Mutations in a minibinder against a bacterial DUF427 protein

The starting design was a helical minibinder of 66 residues, modelled against a bacterial DUF427 domain-containing protein. It sat with its first helix, third helix and C-terminal tail on a surface made largely of target loops. All structures and outcomes described here were computed rather than measured by experiment.

Target sequence: MSKPRLQPGPDHPITITPTGGRVTVTAGGTVVADTANALTLQEASYPPVQYIPLADVDRSLLTRSDKQTYCPYKGDAGYYSLPGAADAVWEYTDPYDAVAGIRGHVAFYPDKVELRIADRTAAG

Starting binder sequence: GSEEERRLRREFREWFEYVVGPKVEEYPPFAIARVLRLFRLWKRGILSFEEFVRLAYRVALPYHPH

The two are predicted to dock like this:
């Protein structure tokens, strides 16, 4: 059975835009990620989510997890754990075209890390 | 009958865990009950597959990564 697929639209909008500022993720006082290249994903009425380039994450802190979930708008998600925080990080490894921009990015559960966004509104 | 209900619940668990991802036990029981109700409506031809999927994921999405 193929997994069901849905397209974003007026009833379930999804947008991805550059965050425009520096985003820092810490866990237990340790810097996990620090990037100027984060993306903000806004989906329907849910809180916005920071998607951080995996290249800007300290991968020595990531452990692959067996957990998988599926979103009909985005595709399959895989997970990583951080020290002391199981399944704290997710990644849509092969995102559908409507959300293709999050390819190569990871996101963090807000109750498992401290995420800070500094306002950087000027390009360049 | 009760055998039909056991078959329906088995089909539902297989669909849910394949399609949604985590085990049904990782969701609140009331949310699973609601998705199962929608699954029955689809199997009875009351909902189209697309309608069932949209409604089912609306129930499950609060527990998914965004």
């Amino acid at each position: 059975m193929s997994k069901p697929r849905l397209q974003p639209g007026p009833d379930h909008p999804i947008t991805i835009t550059p965050t425009g500022g520096r985003v820092t993720v810490t866990a237990g006082g340790t810097v996990v990620a620090d990037t100027a290249n984060a993306l903000t994903l806004q989906e329907a009425s849910y809180p916005p989510v920071q998607y951080i380039p995996l290249a800007d994450v300290d991968r020595s802190l990531l452990t692959r997890s067996d957990k998988q979930t599926y979103c009909p708008y985005k595709g399959d998600a895989g997970y990583y754990s951080l020290p002391g925080a199981a399944d704290a990080v997710w990644e849509y490894t092969d995102p559908y075209d409507a959300v293709a921009g999050i390819r190569g990015h990871v996101a963090f559960y807000p109750d498992k890390v401290e995420l800070r966004i500094a306002d950087r509104t000027a390009a360049g | 009958g009760s055998e039909e209900e056991r078959r329906l619940r088995r089909e539902f668990r297989e669909w849910f865990e394949y399609v949604v991802g985590p085990k049904v036990e990782e969701y609140p029981p009331f949310a699973i009950a609601r998705v199962l109700r929608l699954f029955r409506l689809w199997k009875r031809g009351i909902l189209s597959f697309e309608e069932f999927v949209r409604l089912a994921y609306r129930v499950a999405l609060p527990y998914h990564p965004h």

In binder helix 1, Tyr18 and Val19 lay along the target's N-terminus, and Val20 formed a backbone-to-backbone hydrogen bond with target Tyr70. In helix 3, Phe49, Val53 and Arg54 together covered target Pro4 and Leu6, while Tyr57 met target Pro72. The tail, His64 to His66, reached a group of aromatic residues including target Trp90 and Tyr92. Each variant of the binder was built on the current lead, the best design so far, and compared with it.

Predicted binding strength for the Leu61→Arg variant was far higher than for the starting design. In helix 3, leucine had only grazed target His12, Tyr46 and Tyr73. Arginine lay against Tyr46 and formed a salt bridge with target Glu43, suggesting that a long, positive side chain suited this spot. The binder also shifted, so the gain may not have been purely local: its Tyr57 gained a hydrogen bond to Glu43, while its His66 lost one. This variant became the current lead.

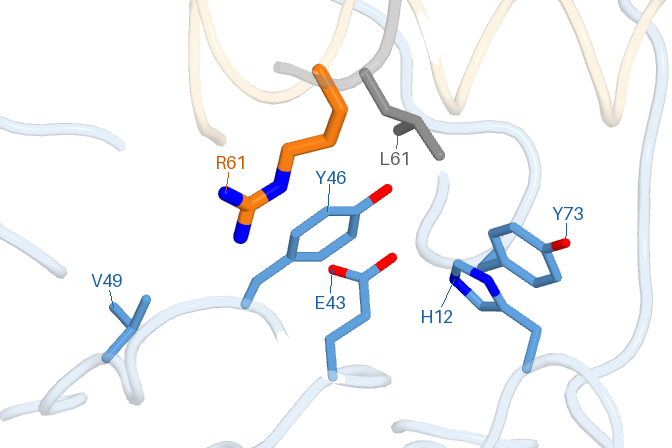
Leu61→Arg near target His12, Glu43, Tyr46 and Tyr73, with the old side chain gray, the new one orange and target residues blue. These views use one predicted model apiece and draw its polar contacts as dashes; some don't hold up in repeat predictions, and the text doesn't count them.

Tyr57→Ser was predicted to be a large setback. This helix 3 tyrosine had nestled among target His12, Glu43, Cys71, Pro72 and Tyr73 and hydrogen-bonded to Glu43. Serine was probably too small to fill that space, although the variant could not be placed reliably on the target.

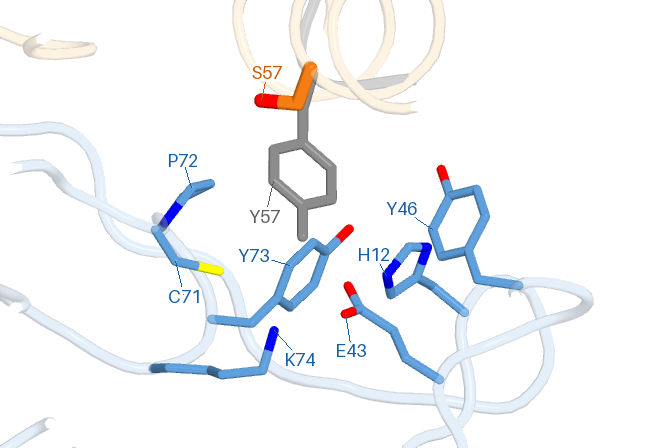
Tyr57→Ser laid onto the earlier design's pose, near target His12, Glu43, Cys71, Pro72 and Tyr73.

Relative to the current lead, Pro65→Trp made the design a poorer predicted binder. The tail proline had rested on target Tyr109. Tryptophan instead lay against target Tyr70, Cys71 and Pro72 and hydrogen-bonded to the Tyr70 backbone. Binder His66 lost its own bond to that backbone, and binder His64 lost one to target Lys67, so the bulky ring may have gained contacts at its neighbours' expense.

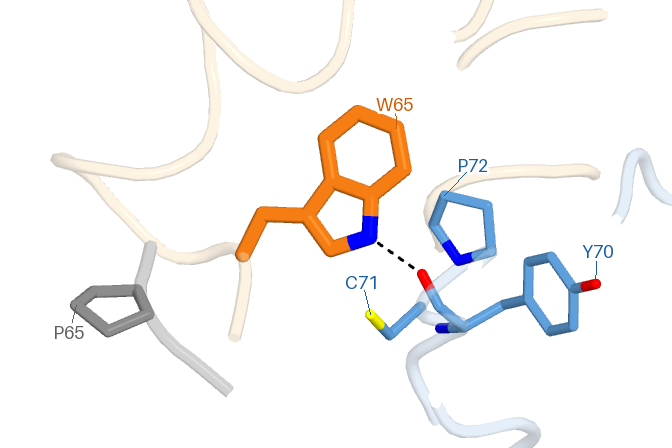
Pro65→Trp near target Tyr70, Cys71 and Pro72, with the old binder laid onto the new pose.

With Val20→Met, modelled binding stayed put. Methionine only brushed target Gln68, Thr69 and Tyr70, without valine's backbone hydrogen bond to Tyr70. The contacts did not explain why that loss was tolerated.

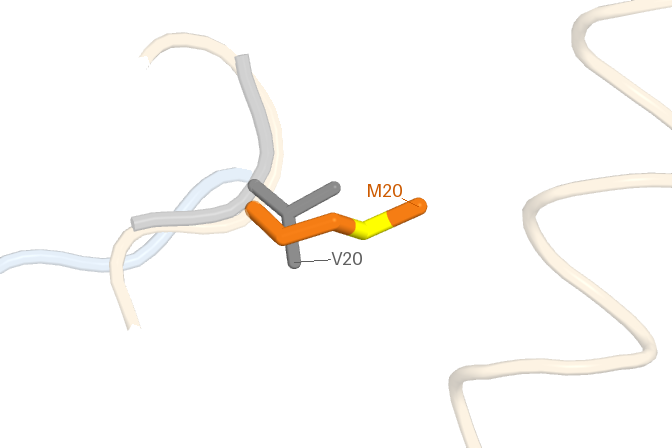
Val20→Met, with no target residue close enough to be drawn.

Phe49→Ser appeared inconsequential for predicted binding. The helix 3 ring had leaned on target Pro4, whereas serine made no lasting contact, and binder Arg54 also left target Leu6. These contacts evidently contributed little.

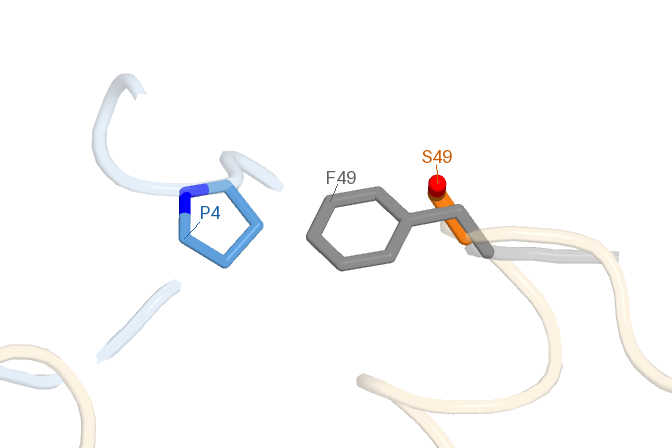
Phe49→Ser near target Pro4.

The Pro22→Glu variant improved computed binding relative to the current lead. In the loop after helix 1, glutamate kept proline's contact with target Thr69 and added a salt bridge to target Lys67. The charge pair plausibly outweighed the hydrogen bond that binder His64 lost to the same lysine. Glu22 was carried forward alongside Arg61.

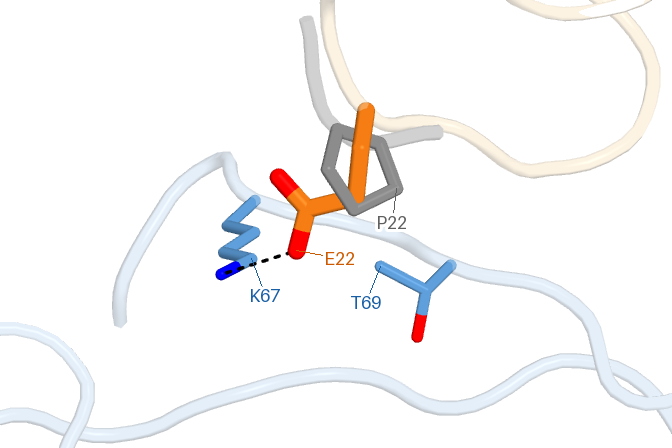
Pro22→Glu near target Lys67 and Thr69.

Predicted binding strength for the Tyr57→Asn variant was lower than for the current lead. Asparagine touched only target Pro72, giving up the rest of the ring's packing and the hydrogen bond to target Glu43. As with serine, a small polar group seemed a poor substitute for a broad aromatic surface.

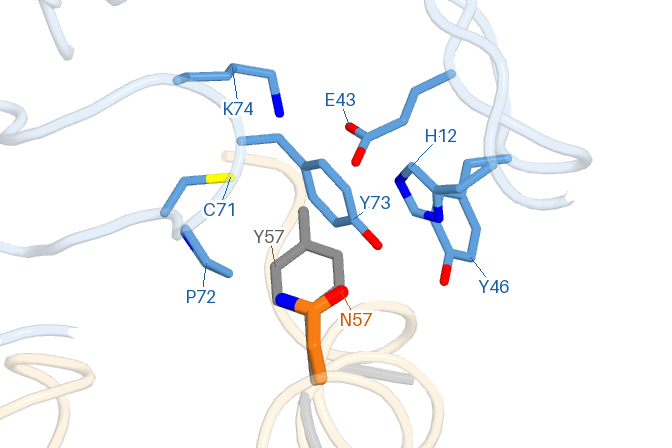
Tyr57→Asn near target His12, Glu43, Cys71, Pro72 and Tyr73.

Arg54→Lys was predicted to be a wash. Both helix 3 side chains rested on target Leu6, and lysine added a salt bridge to target Asp11. Binder His66 meanwhile lost its hydrogen bond to the target Tyr70 backbone, which may have offset any gain.

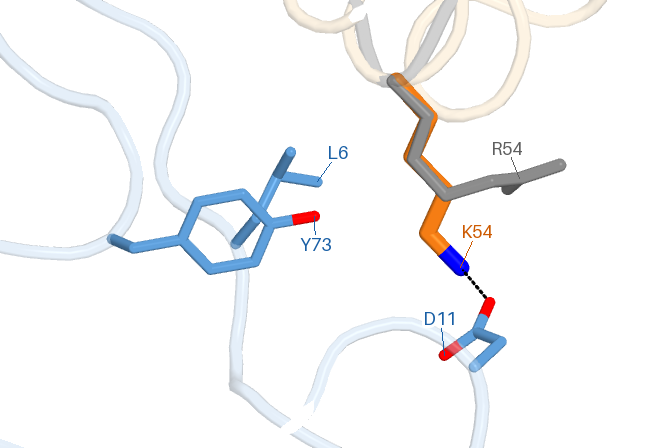
Arg54→Lys near target Leu6, Asp11 and Tyr73.

Compared with the current lead, Arg61→Val gave a poorer binder in the prediction. Valine still touched target Tyr46 but, being short and uncharged, could not pair with target Glu43. Binder Pro65 also stopped packing against target Tyr109. Length and positive charge again appeared useful at position 61.

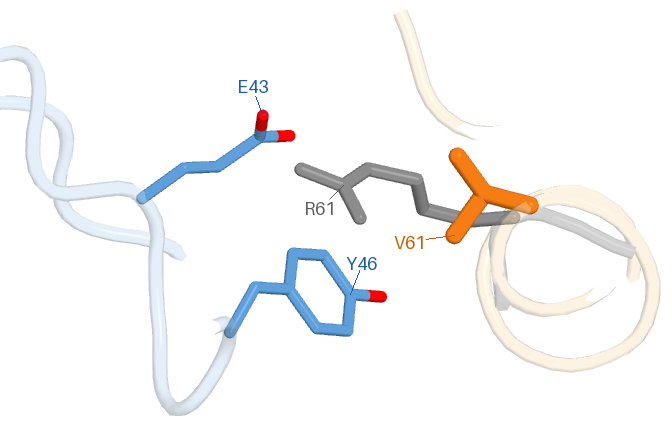
Arg61→Val near target Glu43 and Tyr46.

With His66→Gln, modelled binding went down. The terminal histidine had contacted target Thr69 and Trp90, hydrogen-bonded to the target Tyr70 backbone, and bonded through its own backbone to target Trp90 and Tyr92. Glutamine kept only the Trp90 packing and made a backbone bond to target Lys74, probably leaving the tail less well anchored.

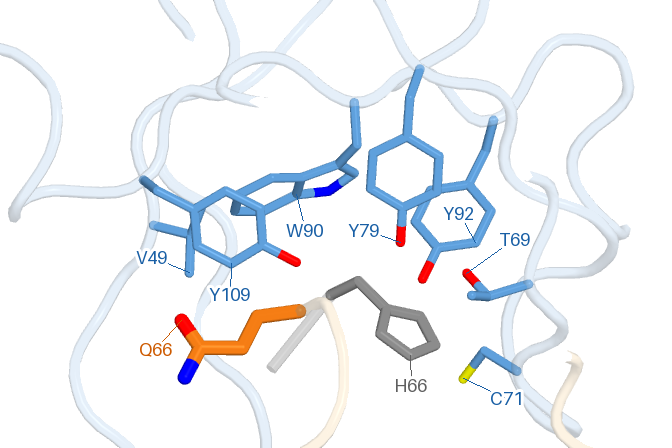
His66→Gln near target Thr69, Trp90 and Tyr92.

Leu55→Ala appeared to make no real difference to predicted binding. Neither side chain at this helix 3 position had a persistent contact with the target, so there was presumably little to lose.

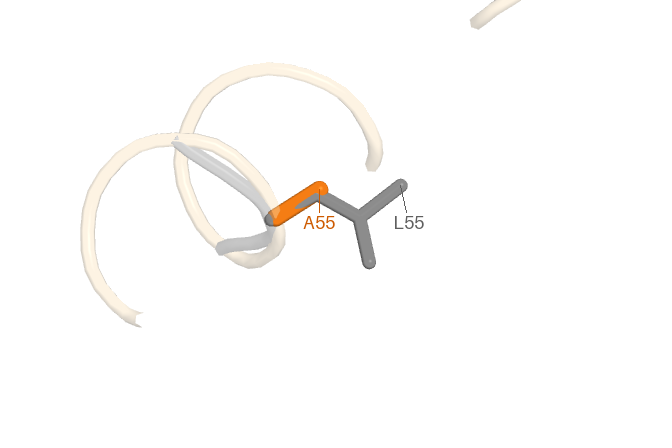
Leu55→Ala, with no target residue near enough to show.

The Tyr18→Phe/Val19→Trp/Glu22→Gln variant reduced computed binding relative to the current lead. Lacking the hydroxyl, Phe18 lost the hydrogen bond to the target Met1 backbone, along with packing on target Met1 and Lys3. Trp19 extended valine's contact with target Pro4 to Ser2 and Lys3, while neutral Gln22 replaced the salt bridge to target Lys67 with a hydrogen bond. The losses may have outweighed the extra packing, but no single mutation could be blamed.

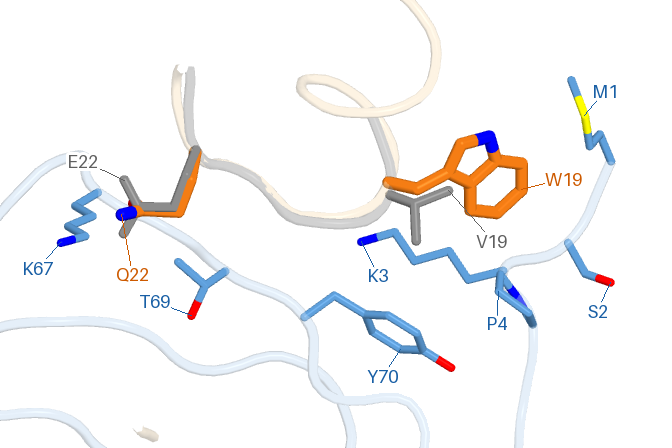
Val19→Trp/Glu22→Gln near target Ser2, Lys3, Pro4, Lys67 and Thr69.

Expected binding strength for the His66→Tyr variant was lower than for the current lead. Tyrosine retained the hydrogen bond to the target Tyr70 backbone and lay against target Tyr70, Cys71 and Trp90. As with glutamine, however, the binder backbone bonded to target Lys74 in place of Trp90 and Tyr92, suggesting that the placement of the chain end mattered.

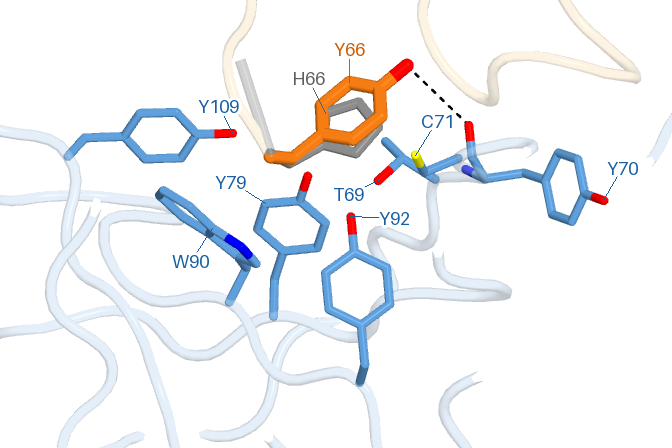
His66→Tyr near target Tyr70, Cys71, Trp90 and Tyr92.

Glu50→Asp was likely neutral for modelled binding. The shorter acid in helix 3 lost most of glutamate's contact with target Leu6, while binder Arg58 gained a hydrogen bond to the target Asp11 backbone, possibly an even trade.

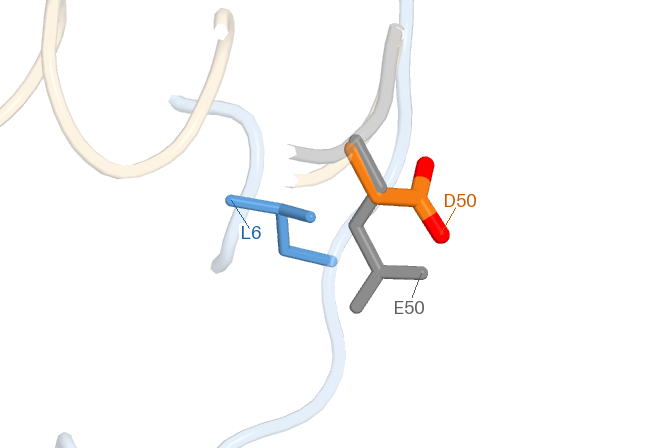
Glu50→Asp near target Leu6.

Relative to the current lead, Val53→Met made the design a weaker predicted binder. Both helix 3 residues touched target Pro4, Leu6 and Pro72, so the local contacts did not explain the drop. Elsewhere, binder Trp15 lost contact with target Met1.

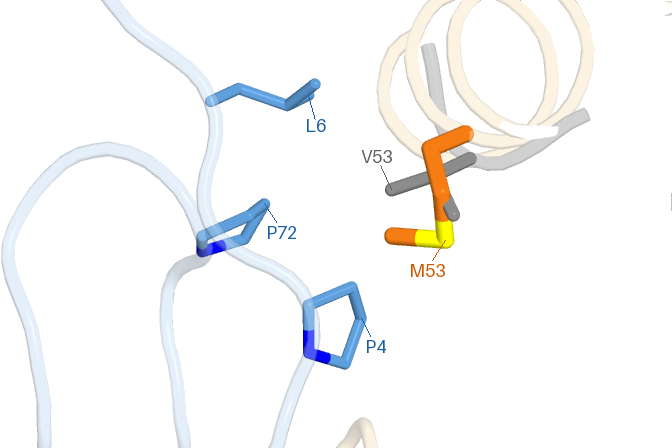
Val53→Met near target Pro4, Leu6 and Pro72.

With Tyr18→Trp/Arg61→Lys/His66→Pro, predicted binding went up. Trp18 gave up tyrosine's hydrogen bond to target Met1 but covered target Met1, Ser2 and Lys3, and the backbones of binder residues 18 and 19 both bonded to Lys3. Lys61 stayed on target Tyr46, yet lost the salt bridge to target Glu43 and sat near the like charge of target Lys74. Pro66 exchanged histidine's contacts with target Thr69 and Tyr70 for a seat among target Tyr79, Trp90 and Tyr109, with backbone bonds to target Lys74 and Tyr92. Proline rings often pack well against aromatic faces, and gains at 18 and 66 may have covered a cost at 61, but the effects were not separated. All three mutations entered the current lead.

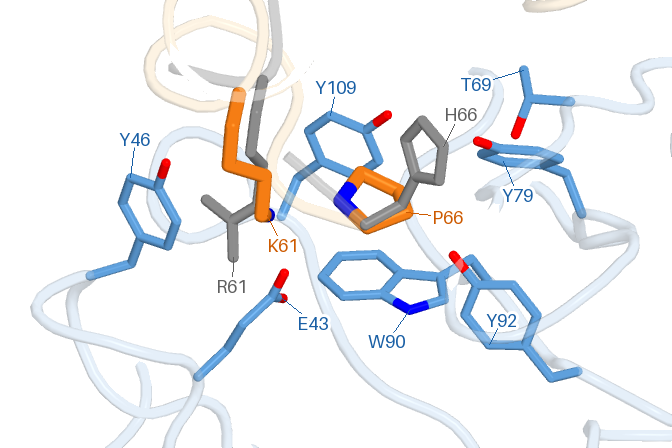
Arg61→Lys/His66→Pro near target Glu43, Tyr46, Tyr79, Trp90, Tyr92 and Tyr109.

Pro66→Leu appeared detrimental to computed binding. Leucine merely skimmed target Tyr79, Trp90 and Tyr109 and lost the backbone bonds to target Lys74 and Tyr92. Hydrophobicity alone seemed insufficient, and proline's compact, rigid ring probably helped position the chain end.

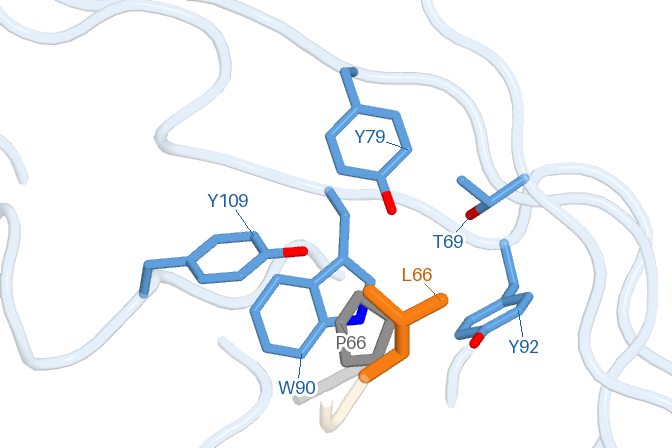
Pro66→Leu near target Tyr79, Trp90, Tyr92 and Tyr109.

The best design overall carried Tyr18→Trp/Pro22→Glu/Leu61→Lys/His66→Pro relative to the start. It was predicted to bind far better than the starting design, with a confidently modelled interface.

Final binder sequence: GSEEERRLRREFREWFEWVVGEKVEEYPPFAIARVLRLFRLWKRGILSFEEFVRLAYRVAKPYHPP

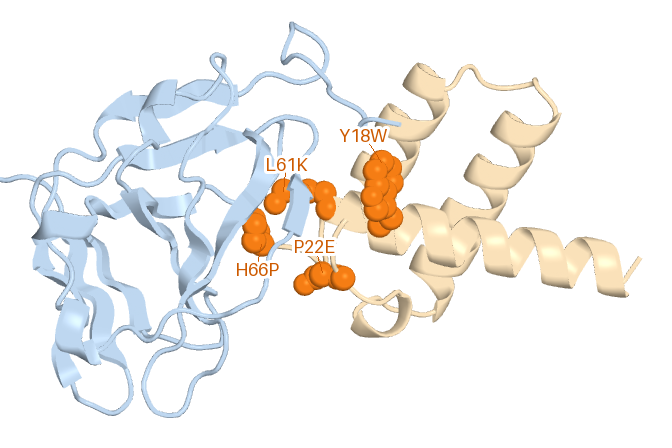
The whole final complex, with the target pale blue, the binder pale orange and side chains that differ from the start as orange spheres.

The predictions favored a binder with tyrosine at 57, packed between the target's loops and hydrogen-bonded to target Glu43, supported by valine at 53 and an acid at 22 facing target Lys67. At 61 they favored a long, positive side chain against target Tyr46, with arginine supported by single mutations and lysine only in combination. Tryptophan at 18, along the target's N-terminus, likewise had support only in combination. The tail did best with proline at 65 and at 66, where proline, like histidine before it, kept a backbone bond to target Tyr92. Binder positions 20, 49, 50, 54 and 55 tolerated the substitutions tried. The predictions argued against small polar residues at 57, aliphatic ones at 61, methionine at 53, tryptophan at 65, and glutamine, tyrosine or leucine at 66.